Client: The target is the SiaC family regulatory phosphoprotein domain-containing protein from Burkholderiales.

Target sequence: MQILRATRTAVTPEIVFSRAENKLLIDGECYPENPLPFFTPIVGALKAHLESHRPSQFDAHMRLQYVNSASTKGLQTIISVLNDAGSQGTNVNVYWTHDPEDDAMEELGQDLVEDFANVLLFRQPLAA

Starting minibinder: NELSDEQQEEILNKVAGEDASLSAKLLFLVLIDMEPESKEEVEKLVRKFVSKLPEEEQNKSVELGKKMFDEIKKAQQ

In silico complex, binder last:
Amino acid sequence: MQILRATRTAVTPEIVFSRAENKLLIDGECYPENPLPFFTPIVGALKAHLESHRPSQFDAHMRLQYVNSASTKGLQTIISVLNDAGSQGTNVNVYWTHDPEDDAMEELGQDLVEDFANVLLFRQPLAA
Amino acid sequence: NELSDEQQEEILNKVAGEDASLSAKLLFLVLIDMEPESKEEVEKLVRKFVSKLPEEEQNKSVELGKKMFDEIKKAQQ
């Protein structure tokens, strides 16, 4: 299984995990009532992939239009897993796409990576 | 012995059905990548990854993981 997908719902984003391309896409809105069942398997599969294959690079594309506070912890956990891979030699790039008029979402991308030394953040304003 | 994508899909369908949940698919990838050598290692690994879920859900994940392990090992022989 080289590409694994989760369909977008009203409260959870689309997930596309391409193991062959070393890419993770998260696209949509994220405010499930209980975020742990949503994030736990994604974190596990990501960690297993990175630890077992030790790729030279990994790209995470985060295109989130809204994130509630409970889901922020799940995103931090994903970034922590990516940072651990970065500390072991993987070139980790996080592409954070946001509405240019949404200052809170732009700031969230910065806040998520602020305490991690081994990931690069690229903020990408959504084209008008 | 590495399993082909077709072999992996066949095992996943057998254990979890054609409409396997995202969680089942992701658990399967964990087992493929981590290559545990025994059912005891499977349980330890799975409980580590799902440790924040309710105990009933952890137990279900462990039982599913053990079934996946059996089929993976059978296919590798």
């Amino acid at each position: 299984m080289q590409i694994l997908r989760a369909t977008r719902t009203a409260v959870t984003p689309e997930i596309v995990f391409s193991r062959a391309e070393n890419k993770l896409l998260i696209d949509g809105e994220c405010y499930p009532e209980n975020p742990l069942p949503f994030f736990t398997p994604i974190v596990g599969a990501l960690k297993a992939h990175l630890e077992s294959h030790r790729p030279s690079q990994f790209d995470a594309h985060m295109r989130l239009q809204y994130v509630n506070s409970a889901s922020t912890k799940g995103l931090q956990t994903i970034i922590s897993v990516l940072n651990d891979a970065g500390s072991q030699g993987t070139n980790v790039n996080v592409y954070w796409t946001h509405d240019p008029e949404d200052d809170a979402m732009e700031e969230l991308g910065q806040d998520l990576v602020e305490d991690f030394a081994n990931v690069l953040l690229f903020r990408q304003p959504l084209a008008a | 012995n590495e399993l082909s994508d077709e072999q992996q899909e066949e095992i996943l369908n057998k254990v979890a059905g054609e409409d396997a949940s995202l969680s089942a698919k992701l658990l399967f990838l964990v087992l493929i990548d981590m290559e545990p050598e025994s059912k005891e290692e499977v349980e330890k690994l799975v409980r580590k990854f799902v440790s924040k879920l309710p105990e009933e859900e952890q137990n279900k994940s462990v039982e599913l993981g053990k079934k996946m392990f059996d089929e993976i090992k059978k296919a590798q022989q």

All structures and binding outcomes here come from computation, and none is measured.

The first candidate changes binder valine 30 to aspartate and aspartate 33 to leucine. What happens?

Consultant: Predicted affinity is far lower. In the starting binder's second helix, Val30 rests against target Ala45 and Ala48, while Asp33 forms a salt bridge with target Arg19 and hydrogen bonds with Ser52 and His53. The candidate cannot be placed reliably, but burying a charge and removing the salt bridge could both hurt.

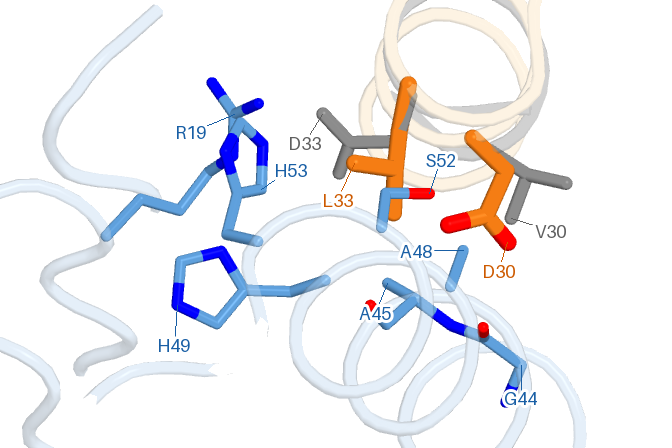
Valine 30 to aspartate and aspartate 33 to leucine, overlaid on the earlier pose near target Arg19 and Ala48, with old side chains gray, new ones orange and target residues blue. In every panel, a dashed line is a polar contact in that particular model; the text follows the consensus of the predictions, so the two can differ.

Client: What about serine 23 to isoleucine with methionine 34 to tryptophan?

Consultant: Predicted affinity is essentially unchanged, so the starting design remains the baseline. Binder position 23 touches target Pro41 either way, and position 34 trades target Ala48 for Glu51.

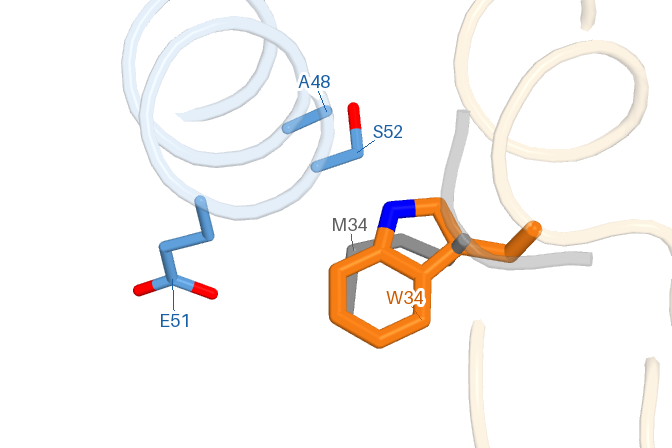
Methionine 34 to tryptophan, with target Ala48 and Glu51.

Client: And leucine 22 to valine with lysine 25 to glutamine?

Consultant: This pair underperforms in silico. In the baseline's second helix, Leu22 contacts target Leu4 and Ala6, and Lys25 lies against target Met1 and Leu4. With no dependable model of the new complex, the cause is unclear.

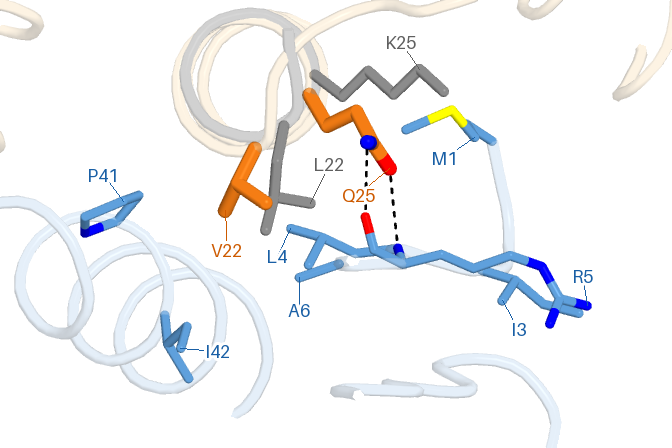
Leucine 22 to valine and lysine 25 to glutamine, with target Met1, Leu4 and Ala6.

Client: Suppose serine 23 to isoleucine accompanies lysine 25 to glutamine?

Consultant: Predicted affinity is far higher, and this becomes the baseline. Binder Gln25 keeps lysine's contacts and adds a hydrogen bond to the backbone of target Arg5. Ile23 offers target Pro41 a nonpolar surface, and binder Leu22 now reaches target Phe38, Pro41 and Ile42. Neither substitution can take sole credit, though the result casts suspicion on the previous candidate's Val22.

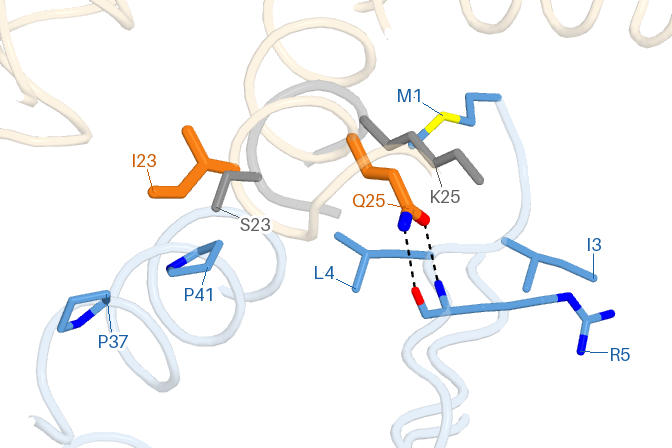
Serine 23 to isoleucine and lysine 25 to glutamine, with target Arg5 and Pro41.

Client: How do isoleucine 23 to phenylalanine and leucine 29 to tryptophan fare?

Consultant: They underperform badly in silico. Binder Phe23 still meets target Pro41. Further along the second helix, Trp29 keeps target Arg19 and adds Leu4, Phe17, Ala45 and His49. The added contacts do not explain the drop, although crowding might.

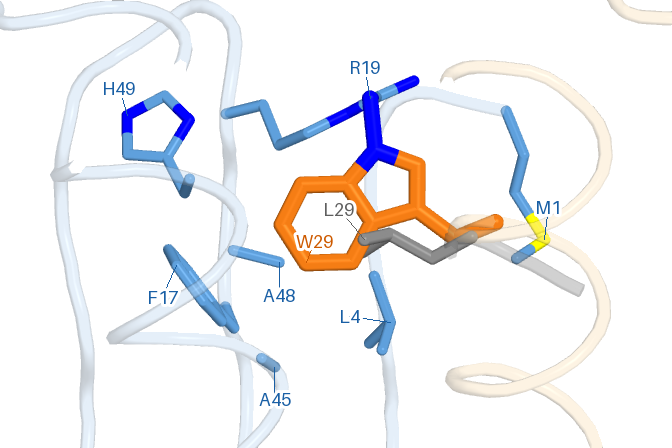
Leucine 29 to tryptophan, with target Phe17, Arg19 and His49.

Client: What of leucine 12 to phenylalanine with phenylalanine 49 to tyrosine?

Consultant: The candidate roughly ties in silico and is not kept. In the binder's first helix, Phe12 settles against target Met1, which leucine only grazes. In the third, Tyr49 preserves the contacts with target Gly44 and Ala48.

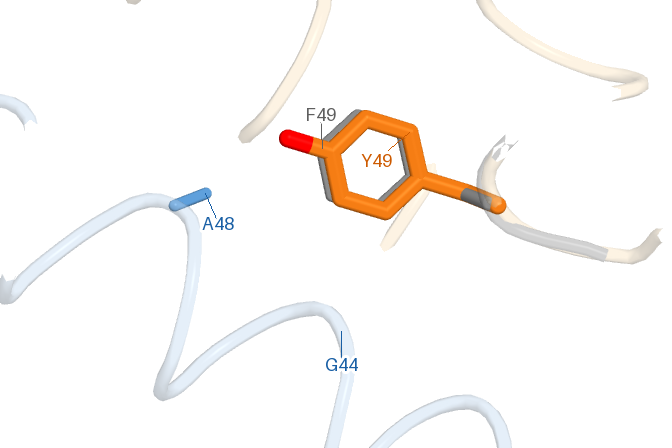
Phenylalanine 49 to tyrosine, with target Gly44 and Ala48.

Client: And alanine 20 to proline with leucine 26 to glycine?

Consultant: Predicted affinity is higher, and both join the baseline. Binder loop position 20 has no lasting target contact before or after. Gly26 largely gives up leucine's packing against target Pro41, Gly44 and Ala45, while the binder's first helix gains contacts with target Met1 and Gln2. Proline may stiffen the loop, or glycine may let the binder settle differently, but their effects cannot be separated.

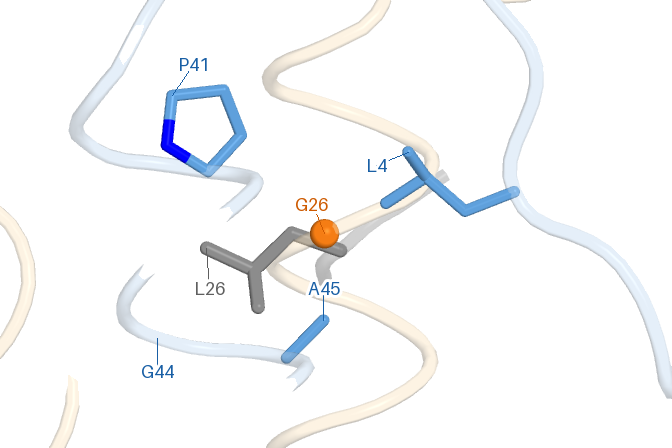
Leucine 26 to glycine, with target Pro41, Gly44 and Ala45.

Client: What does aspartate 5 to histidine do?

Consultant: It leaves predicted affinity about level, so aspartate stays. Binder His5 keeps the hydrogen bond to target Gln2 but loses the one to Met1's backbone, which appears dispensable.

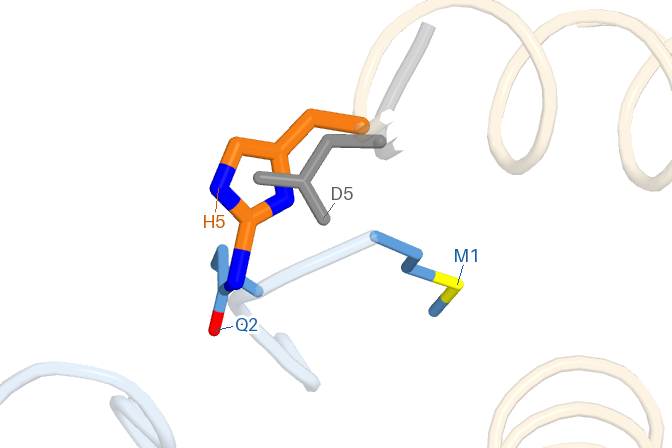
Aspartate 5 to histidine, with target Met1 and Gln2.

Client: How about glutamate 9 to alanine with aspartate 33 to phenylalanine?

Consultant: Predicted affinity is much lower. Binder Phe33 leans on target Arg19, but the salt bridge and the hydrogen bonds to Ser52 and His53 disappear. Ala9 also loses glutamate's contact with target Met1, so both substitutions may contribute.

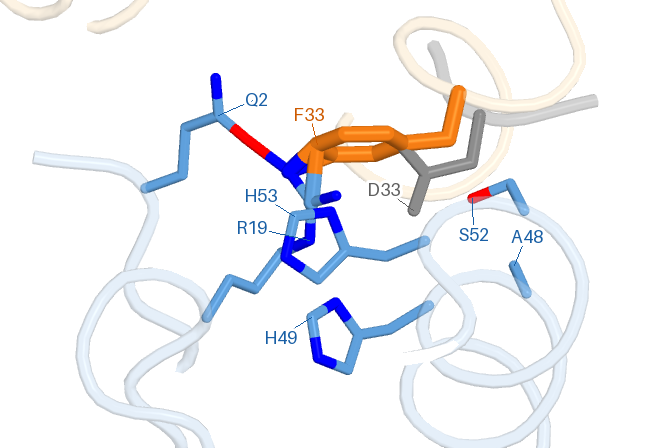
Aspartate 33 to phenylalanine, with target Arg19, Ser52 and His53.

Client: And isoleucine 23 to leucine?

Consultant: The two perform similarly in silico, and isoleucine stays. Leucine only brushes target Pro41, suggesting that isoleucine's closer fit is not essential.

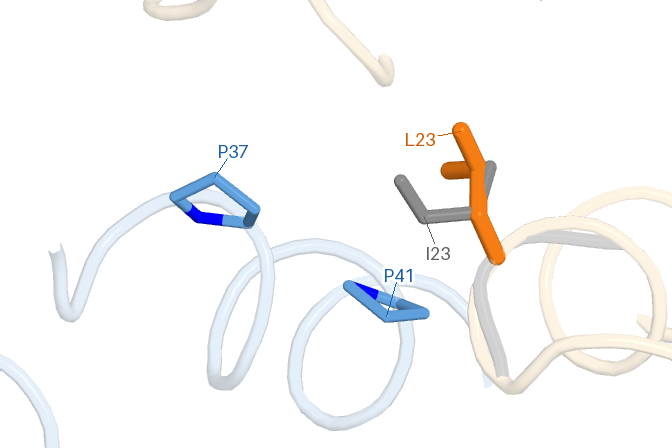
Isoleucine 23 to leucine, with target Pro37 and Pro41.

Client: What follows from phenylalanine 28 to lysine with leucine 29 to phenylalanine?

Consultant: The candidate underperforms by a wide margin in silico. Binder Lys28 loses the ring's contact with target Met1, and binder Gln8 also lets go of that residue. Phe29 leaves Met1 too, adding target Gln2, Ile3 and Phe17. Uncovering the methionine or overfilling position 29 could be responsible.

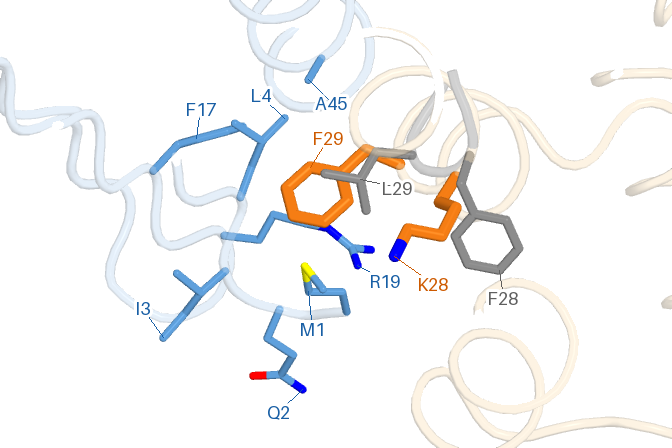
Phenylalanine 28 to lysine and leucine 29 to phenylalanine, with target Met1 and Phe17.

Client: What about isoleucine 32 to valine with aspartate 33 to glycine?

Consultant: Predicted affinity ends up far lower. Binder position 32 hardly reaches target Arg19 with either side chain, whereas Gly33 forfeits aspartate's salt bridge and hydrogen bonds. That loss is the likelier cause, though it is not isolated.

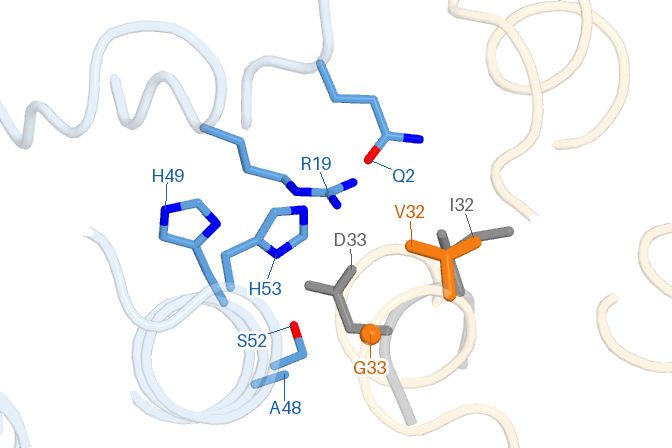
Isoleucine 32 to valine and aspartate 33 to glycine, with target Arg19, Ser52 and His53.

Client: And aspartate 5 to phenylalanine with glutamine 25 to tryptophan?

Consultant: In silico, this underperforms severely. Binder Phe5 still touches target Met1 and Gln2, without aspartate's hydrogen bonds. Trp25 lies on target Ile3 and Leu4 but loses the bond to Arg5's backbone. Bulky rings may be poor partners for these exposed polar groups.

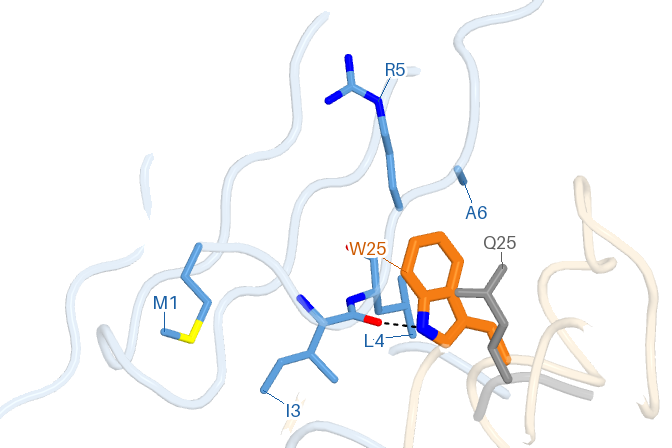
Glutamine 25 to tryptophan, with target Ile3, Leu4 and Arg5.

Client: How does valine 50 to tyrosine fare?

Consultant: It outperforms the baseline in silico and is carried forward. From the binder's third helix, valine scarcely reaches target Thr40. The longer tyrosine covers Thr40 and Pro41, and binder Leu53 regains Thr40. The ring probably fills unused space beside this target helix.

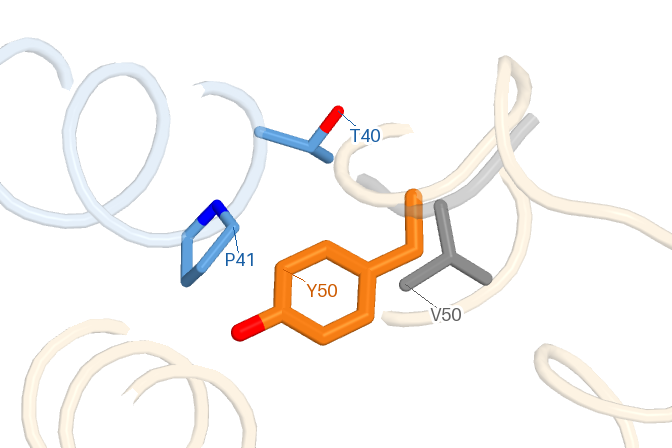
Valine 50 to tyrosine, with target Thr40 and Pro41.

Client: What happens with leucine 29 to alanine?

Consultant: Predicted affinity holds about steady, and leucine stays. Binder Ala29 keeps target Ala45 while giving up Met1, Leu4 and Arg19, so those contacts apparently add little. This fits the idea that the position tolerates trimming better than enlargement.

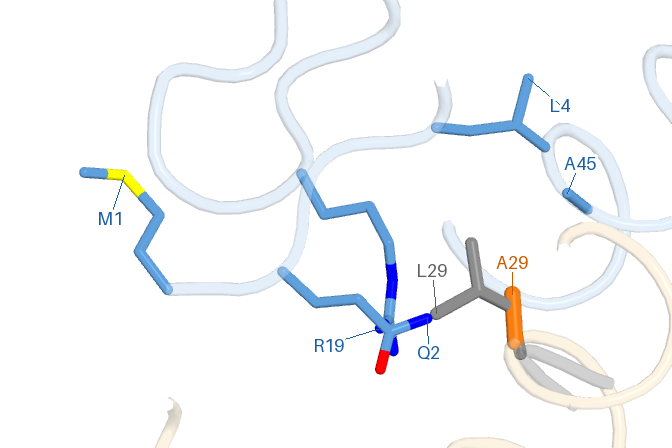
Leucine 29 to alanine, with target Leu4, Arg19 and Ala45.

Client: And leucine 22 to tyrosine?

Consultant: Predicted affinity is sharply lower. Binder Leu22 nestles among target Leu4, Ala6, Phe38, Pro41 and Ile42. With tyrosine, the binder docks differently, and the new residue meets target Val11, Thr12, Pro32 and Phe38 and hydrogen bonds to Asn34's backbone. The original nonpolar pocket probably cannot accommodate a larger ring with a hydroxyl.

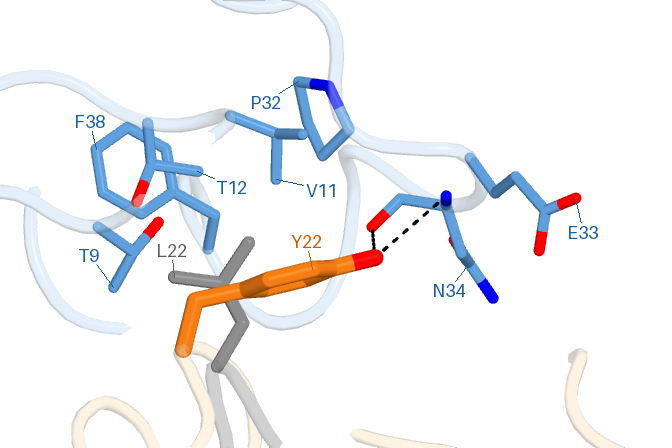
Leucine 22 to tyrosine, with the old binder overlaid on the new pose near target Val11, Asn34 and Phe38.

Client: Which design comes out best overall?

Consultant: The one combining alanine 20 to proline, serine 23 to isoleucine, lysine 25 to glutamine, leucine 26 to glycine and valine 50 to tyrosine. Its predicted affinity is far higher than the starting design's, and its interface is modelled with confidence.

Final sequence: NELSDEQQEEILNKVAGEDPSLIAQGLFLVLIDMEPESKEEVEKLVRKFYSKLPEEEQNKSVELGKKMFDEIKKAQQ

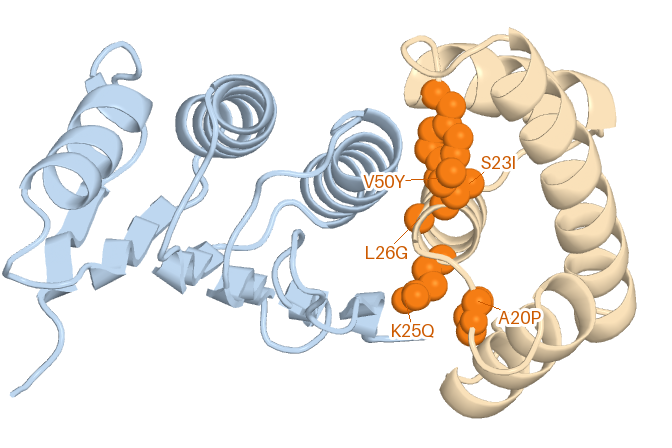
The whole final complex, with the target pale blue, the binder pale orange and side chains that differ from the start as orange spheres.

Client: So what does this target want from a binder?

Consultant: The predictions favor a second helix with Leu22 in the target's nonpolar pocket, Gln25 bonding to the backbone of target Arg5, and acidic Asp33 facing target Arg19 and His53. Around target Pro41, they favor an aliphatic side chain at binder position 23 and tyrosine at 50. Binder Gln8 and Phe28 help cover target Met1, and the binder's Pro20 and Gly26 are favored together. Support for positions 25, 28 and 33 likewise comes only from paired substitutions.

The predictions disfavor tyrosine at binder position 22. Less certainly, they argue against large rings at 25 or 29, charges at 28 or 30, and giving up the aspartate at 33.